# A minibinder against a Lactobacillaceae DUF3168 protein

The target was a DUF3168 domain-containing protein from Lactobacillaceae, possibly just one domain of it. Its site was a stretch of β-strands and adjoining loops, with hydrophobic, polar and charged side chains.

Target sequence: MTSPMNMLLNSIRDSLKTGDIPVKSRLPDATVPEPFIVIGTHFDDDAPSGKNGYEVLTTDLQIDLFYSIDSRTALEETIYSVKAQIKHATPQITRVTSNTITDDSVGRDVYHVIFIVTAII

Starting minibinder, 91 residues: GITARHNAIAGLYTFRLTATDKKGKTERAHLQVRKKEPKVRQQLPAFDNTNAEVEAEAELKDGKAKLKVRFQFDGDPDNEVEEEVEVELQN

The two are predicted to dock like this:
Amino acid sequence: MTSPMNMLLNSIRDSLKTGDIPVKSRLPDATVPEPFIVIGTHFDDDAPSGKNGYEVLTTDLQIDLFYSIDSRTALEETIYSVKAQIKHATPQITRVTSNTITDDSVGRDVYHVIFIVTAII
Amino acid sequence: GITARHNAIAGLYTFRLTATDKKGKTERAHLQVRKKEPKVRQQLPAFDNTNAEVEAEAELKDGKAKLKVRFQFDGDPDNEVEEEVEVELQN
């Protein structure tokens, strides 16, 4: 029996597999070269209840893309495709936003793209 | 009231900020703060479909985050939630 959260994560993983970027369940060690995607923990919400007279349970999920700093143009193409893959993974996903920072926390300069995904489960 | 949760990955903290106004309406915003740049102040987009203005300041120090957060709901200066929140940090 698969929980709604695990079904959501599986749908996202399945959709991302149509691309060429490896998907990890945790941050890999420094020997693993970019690009790679990490599917992190989610923010469990209490349902945003009370509006419109019904209760809807939502969750936020963070997905992190680490990408080479060699080309901003290549990064933007990748953000576009990854965002689309996430958004269309399941109808339960209602919103995907992204924010990009330059980061050296993986032992070298990379682009770090933070996707925030909202789903109704 | 204002609550904060966070995730941590690769030296980056993402804070989800949730505010509830006096009528029970809620709104969310997300703030990213790097460990290497531990003080920020910025306007944030409201995440849900409310017409809210969000401003947040954060300082990371001594394994904690001090957050000063202001949500103004519906463009109404008389419907604001502003609080300071302290969060113990992972990693």

Structures and outcomes alike were computed rather than measured, with each verdict resting on how a predicted interface scored. Every step made one or more swaps in the incumbent, the best binder so far. Target residues are always identified as such; all others belong to the binder.

## 1. Arg5Tyr/Ile9Phe/His30Tyr

Arg5 lay against target Asp44, and Ile9 sat among target Leu27, Val38, Asp64 and Phe66. His30, on the third strand, hydrogen-bonded to target Asp60 and touched target Ile116. The variant scored below the starting design.

Tyr5 shifted to target Asp45, Phe9 added target Thr41, and Tyr30 added target Phe43 while keeping the hydrogen bond. Leu12 lost target His112, but the contacts offered no clear explanation.

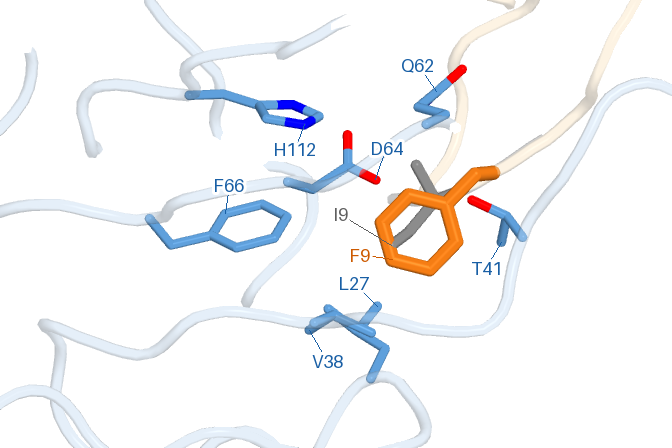
Ile9Phe, with the old side chain in gray, the new in orange, and target residues including Leu27, Val38 and Phe66 in blue. Dashes in these pictures mark polar contacts in a single prediction; a bond that most other predictions lack is treated as absent in the text.

## 2. Asn7Arg/Leu12Val/His30Phe

On the first strand, Asn7 hydrogen-bonded to target Thr41 and touched target Phe43. On the second, Leu12 met target Ile101, His112 and Ile114, while His30 again spanned target Asp60 and Ile116. This combination scored above the start and became the incumbent.

Arg7 reached the backbone of target His42, Val12 kept leucine's partners, and Phe30 packed against target Phe43, Asp60 and Ile116. Gly11 gained backbone hydrogen bonds to target Asp103 and Ser105. Better nonpolar packing and a reseated loop may have helped, though no swap was isolated.

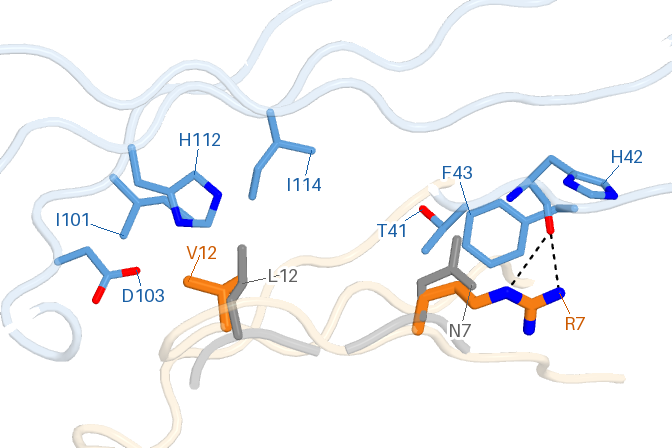
Asn7Arg and Leu12Val with target Thr41, His42, Phe43, Ile101, His112 and Ile114.

## 3. Arg7Asn

This reversion removed the arginine that lay over target Thr41 and Phe43 and bonded to the target His42 backbone. It scored about level with the incumbent, and Arg7 stayed.

Asparagine kept the packing without the bond. The previous gain therefore probably came from Val12, Phe30 or both.

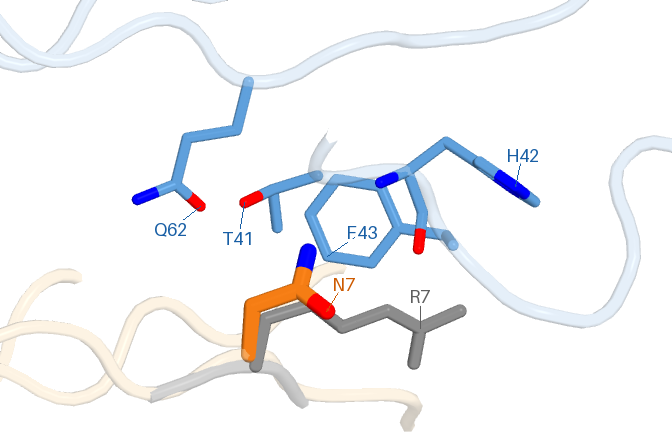
Arg7Asn beside target Thr41, His42, Phe43 and Gln62.

## 4. Arg28Met

Arg28, on the third strand, formed a salt bridge with target Asp60 and a hydrogen bond with target Thr118. With methionine there, the design scored far below the incumbent.

Met28 only grazed target Asp60, and Arg16 lost its bond to the target Asp44 backbone. Methionine is long and flexible but uncharged, so arginine's charged, hydrogen-bonding tip was probably what mattered.

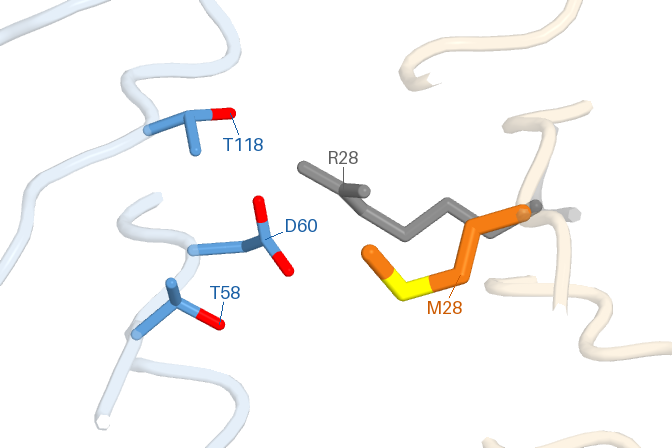
Arg28Met near target Thr58, Asp60 and Thr118.

## 5. Arg7Gln/Ile9Ala

Arg7 contacted target Thr41, His42 and Phe43, while Ile9 nestled against target Val38, Asp64 and Phe66. The pair of swaps scored far below the incumbent.

Gln7 reproduced arginine's contacts, whereas Ala9 made only glancing ones. Suspicion fell on position 9, where a methyl group could hardly fill the space isoleucine had occupied.

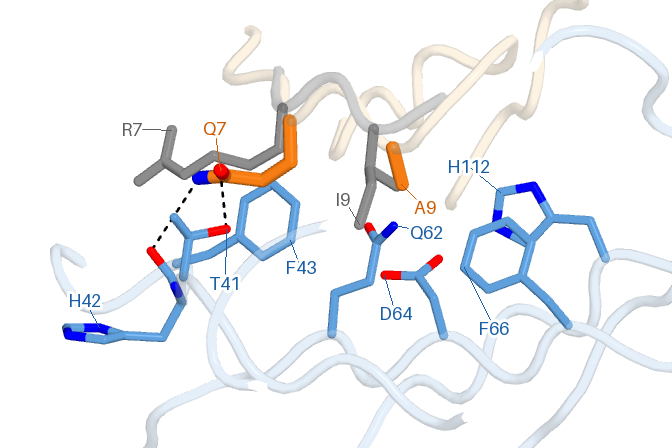
Arg7Gln and Ile9Ala with target Thr41, His42, Phe43, Asp64 and Phe66.

## 6. Gly11Pro/Arg34Thr/Ala46Ile

The loop residue Gly11 bonded through its backbone to target Asp103 and Ser105. Arg34 lay on target Ile101 and bonded to the target Thr102 backbone, and Ala46 brushed target Arg95. The result fell far below the incumbent.

Pro11 and Thr34 kept some packing but lost those hydrogen bonds, although Ile46 gained a backbone bond to target Arg95. Proline lacks an amide hydrogen and restricts loop geometry, making it a plausible cause, but the shorter Thr34 could also have contributed.

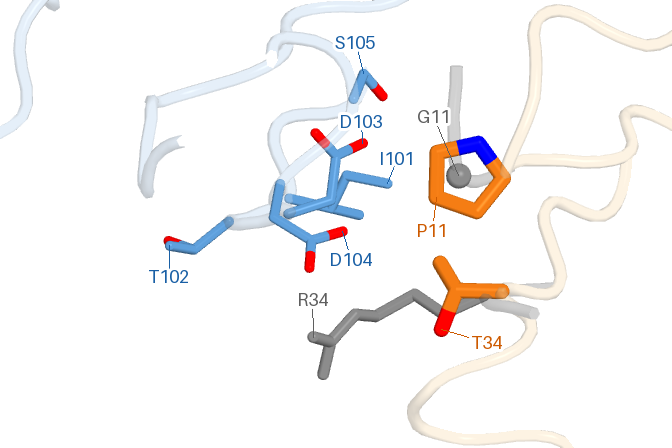
Gly11Pro and Arg34Thr along target residues Ile101 to Ser105.

## 7. Ile9Ala

Here the only swap was at Ile9, the first-strand partner of target Val38, Asp64 and Phe66. Alanine scored far below the incumbent.

As in step 5, it merely skimmed the surface, and Arg28 lost its bond to target Thr118. This swap alone sufficed for a large drop, most likely by leaving the patch underfilled.

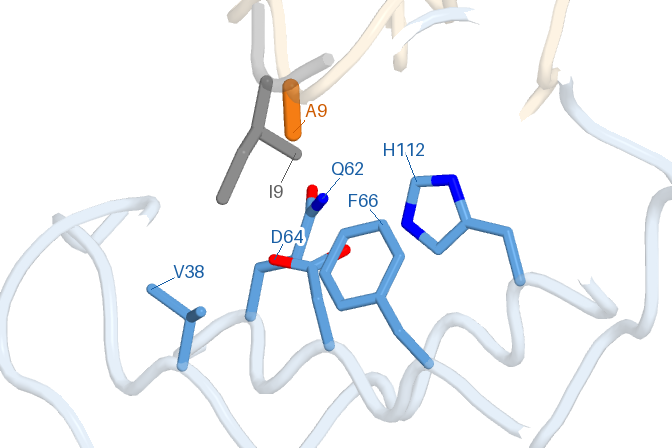
Ile9Ala among target Val38, Gln62, Asp64, Phe66 and His112.

## 8. Val12Ile/Arg28Glu/Ala46Asn

Val12 touched target Ile101, His112 and Ile114, Arg28 engaged target Asp60 and Thr118, and Ala46 just reached target Arg95. Together the swaps scored below the incumbent.

Ile12 and Asn46 kept the same neighbours, but Glu28 put a negative charge beside target Asp60, the likeliest liability. A new salt bridge from Asp48 to target Arg95 may explain why the drop was smaller than with Met28.

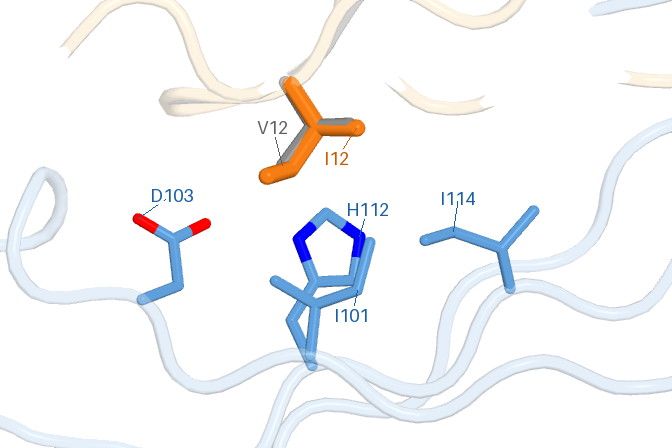
Val12Ile against target Ile101, Asp103, His112 and Ile114.

## 9. Arg16Lys/Gln32Arg

Arg16, on the second strand, paired with target Asp60, lay on target Phe43 and bonded to the backbone of target Phe43 and Asp44. Gln32, on the third, hydrogen-bonded to target Asn99 and touched target Ile101 and Ile114. The variant scored far below the incumbent.

The binder could not be placed reliably, so there were no new contacts to interpret. Lysine's more limited hydrogen bonding and a new charge beside the target's isoleucines were both possible causes.

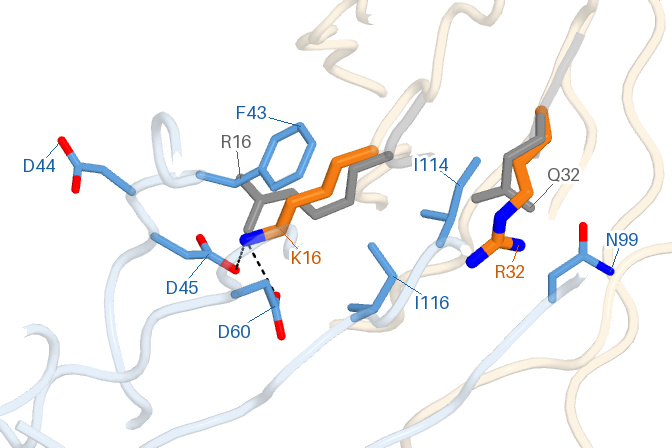
Arg16Lys and Gln32Arg with target Phe43, Asp60, Asn99, Ile114 and Ile116.

## 10. Ile9Thr/Arg28Glu/Gln32Glu

Ile9 covered the patch around target Phe66, Arg28 paired with target Asp60, and Gln32 bonded to target Asn99. These swaps left the design far below the incumbent.

Again the modelled arrangement was uncertain. A smaller, more polar residue at position 9 and two added carboxylates facing an aspartate-rich site could all have hurt, in unknown proportions.

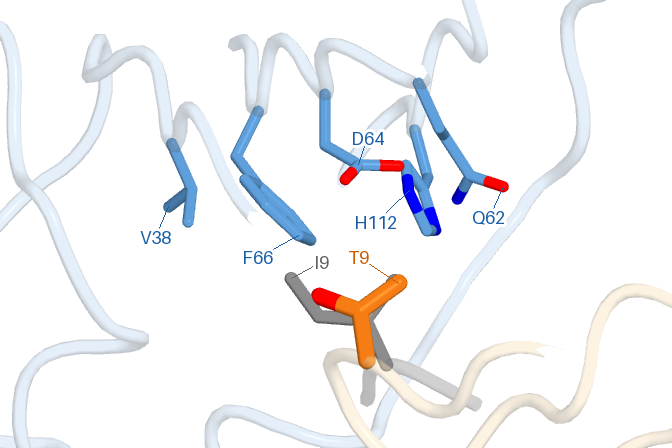
Ile9Thr near target Val38, Gln62, Asp64, Phe66 and His112.

## 11. Gln32Phe

An aromatic ring replaced the glutamine that bonded to target Asn99 and rested on target Ile101 and Ile114. The score was essentially unchanged, and the swap was not kept.

Phe32 packed against target Asn99, Ile114 and Ile116. Its added nonpolar surface may have offset the loss of its own hydrogen bond and others at Gly11 and Arg28.

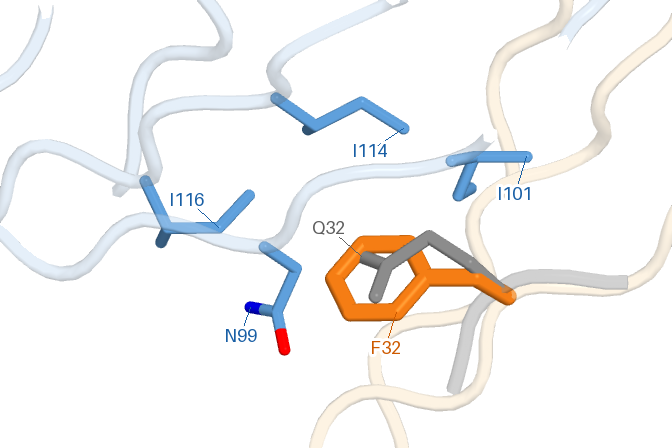
Gln32Phe beside target Asn99, Ile101, Ile114 and Ile116.

## 12. Phe30Val

The ring of Phe30 lay across target Phe43, Asp60 and Ile116. Valine in its place scored far below the incumbent.

No dependable model of the complex emerged. Valine is hydrophobic and suits a strand, so the likely problem was its reach, too short to span those partners.

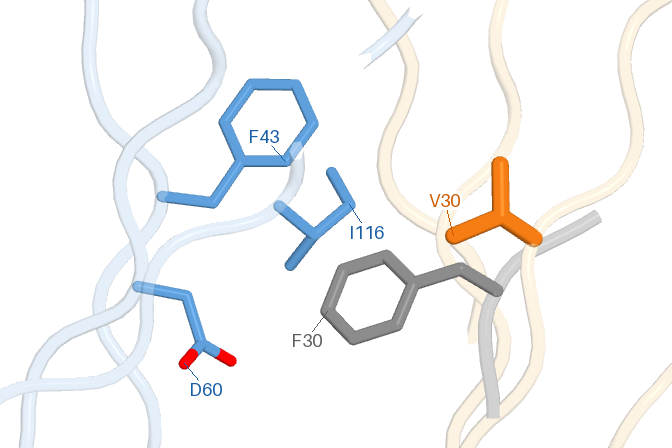
Phe30Val facing target Phe43, Asp60 and Ile116.

## 13. Arg16Lys/Phe47Thr

Arg16 engaged target Phe43, Asp44 and Asp60. Phe47, in a loop, touched target Arg95, Thr97 and Ile116 and made a backbone bond to that arginine. The variant scored on a par with the incumbent, which stayed.

Lys16 formed salt bridges with target Asp45 and Asp60, while Thr47 retained only the backbone bond. Lysine thus looked tolerable, pointing to Arg32 as the trouble in step 9, although the two swaps here might have offset each other.

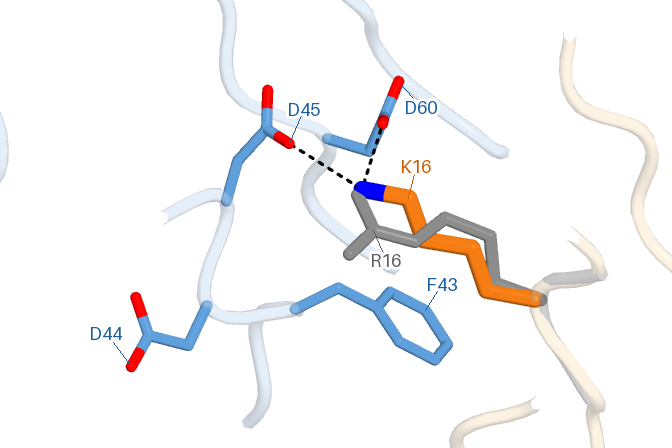
Arg16Lys with target Phe43, Asp44, Asp45 and Asp60.

## 14. Arg7Pro/Phe30Trp

Arg7 ran alongside target Thr41, His42 and Phe43, and Phe30 met target Phe43, Asp60 and Ile116. This pairing came in far below the incumbent.

The prediction settled on no trustworthy placement. Proline could have disrupted the first strand, or tryptophan could have crowded the interface; the step did not distinguish them.

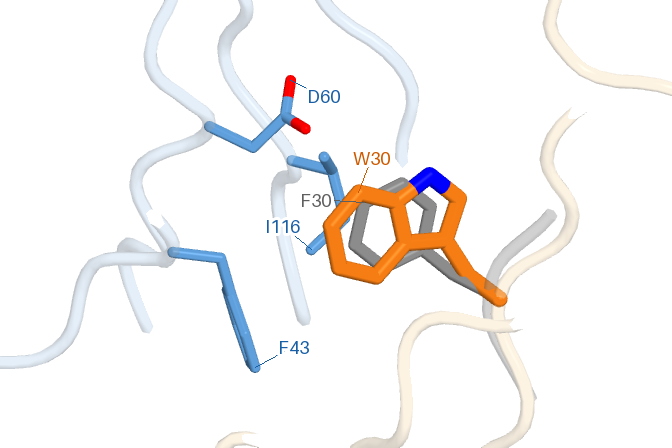
Phe30Trp near target Phe43, Asp60 and Ile116.

## 15. Gln32Phe/Phe47Gln

Gln32 contacted target Asn99, Ile101 and Ile114, while Phe47 rested against target Arg95, Thr97 and Ile116. The design scored above the incumbent, and both swaps were carried forward.

Phe32 covered target Asn99, Ile101, Ile114 and Ile116. Gln47 kept the backbone bond to target Arg95 and added a hydrogen bond to target Thr118. Since Phe32 alone had been neutral, Gln47 probably made the difference, by itself or in concert with the ring.

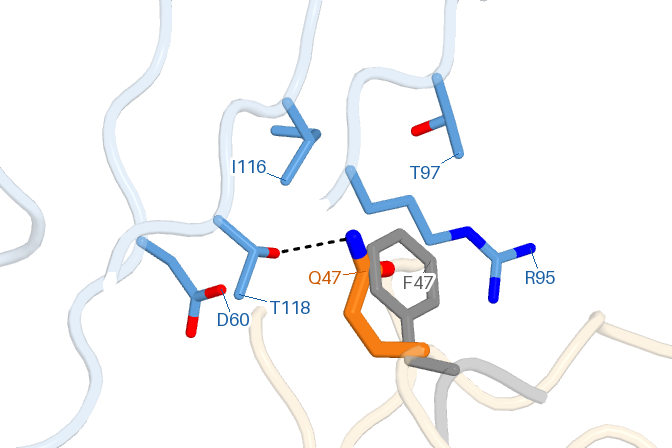
Phe47Gln with target Arg95, Thr97, Ile116 and Thr118.

## 16. Glu53Lys/Phe71Val/Gln72Glu

Glu53, on the fifth strand, and Phe71 and Gln72, on the sixth, had no persistent contact with the target. Swapping them gave roughly the incumbent's score, and none was retained.

The replacements also stayed clear of the target, which probably explained the indifference, despite some rearranged hydrogen bonding at Gln47.

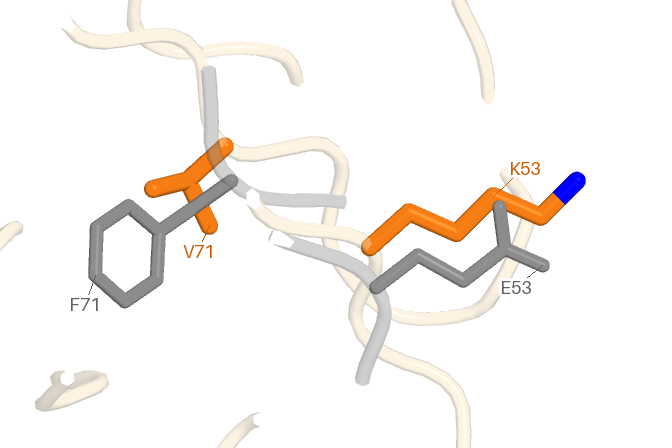
Glu53Lys and Phe71Val, with no target residue close enough to draw.

## 17. Arg5Phe/Gly11Met/Arg28Gln

In the incumbent, Arg5 and Arg28 formed salt bridges with target Asp46 and Asp60 respectively, and Gly11 bonded to target Asp103 and Ser105. The triple swap scored far below it.

Phe5 leaned on target Asp45, Met11 touched target Ser105 without the backbone bonds, and Gln28 scarcely reached target Asp60. Each swap removed a polar interaction, so the cost may have been shared.

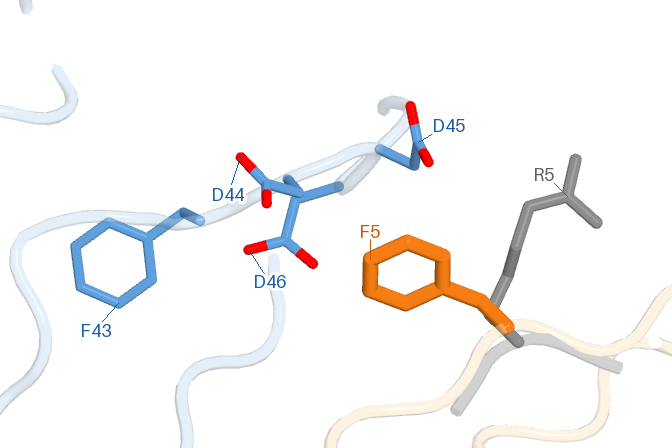
Arg5Phe beside target Phe43, Asp44, Asp45 and Asp46.

## 18. Gln47Arg

Gln47 held a backbone bond to target Arg95 and a hydrogen bond to target Thr118. Arginine scored above the incumbent and was adopted.

Arg47 kept both bonds, added others to target Thr97 and the target Ile116 backbone, and packed along target Arg95 and Ile116. Its length and several hydrogen-bond donors apparently outweighed the nearby positive charge of target Arg95.

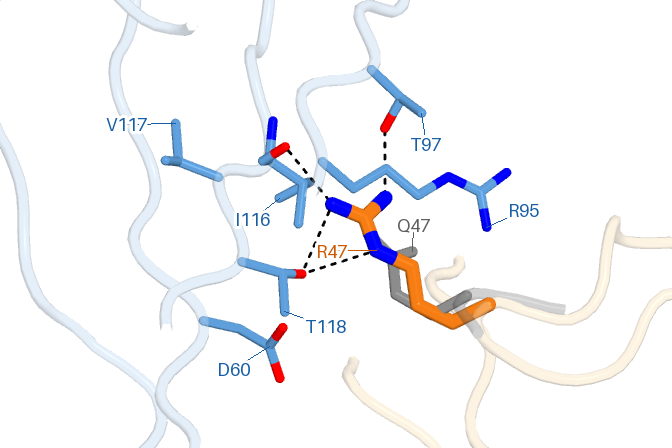
Gln47Arg among target Arg95, Thr97, Ile116, Val117 and Thr118.

## The final design and what the target wants

The best design came from step 18. It carried Asn7Arg/Leu12Val/His30Phe/Gln32Phe/Phe47Arg and scored far above the start, with a confidently predicted interface.

Final sequence: GITARHRAIAGVYTFRLTATDKKGKTERAFLFVRKKEPKVRQQLPARDNTNAEVEAEAELKDGKAKLKVRFQFDGDPDNEVEEEVEVELQN

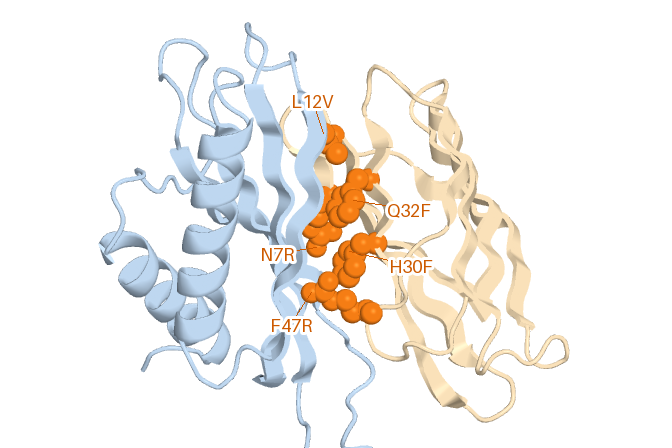
The final complex, with the target in pale blue, the binder in pale orange and side chains changed from the start as orange spheres.

The predictions favored well-fitted hydrophobic side chains across the target's strands: Ile9 against target Val38 and Phe66, Phe30 across target Phe43 and Ile116, and an aliphatic residue such as Val12 on target Ile101 and Ile114. Shrinking position 9 or 30 was very costly. Larger residues there appeared only in combinations, which scored lower.

Around target Asp60 they favored positive charge, with arginine at position 28 and arginine or perhaps lysine at 16. Every variant lacking Arg28 scored lower. At position 47 they preferred a long hydrogen-bond donor reaching target Thr97 and Thr118, with arginine the best tried.

Position 7 accepted asparagine or arginine, and position 32 glutamine or phenylalanine. The predictions argued most clearly against underfilling the hydrophobic patches or giving up the Arg28 salt bridge. More tentatively, since those swaps never came alone, they also argued against charging position 32 or replacing Gly11, whose backbone held the target's Asp103 and Ser105.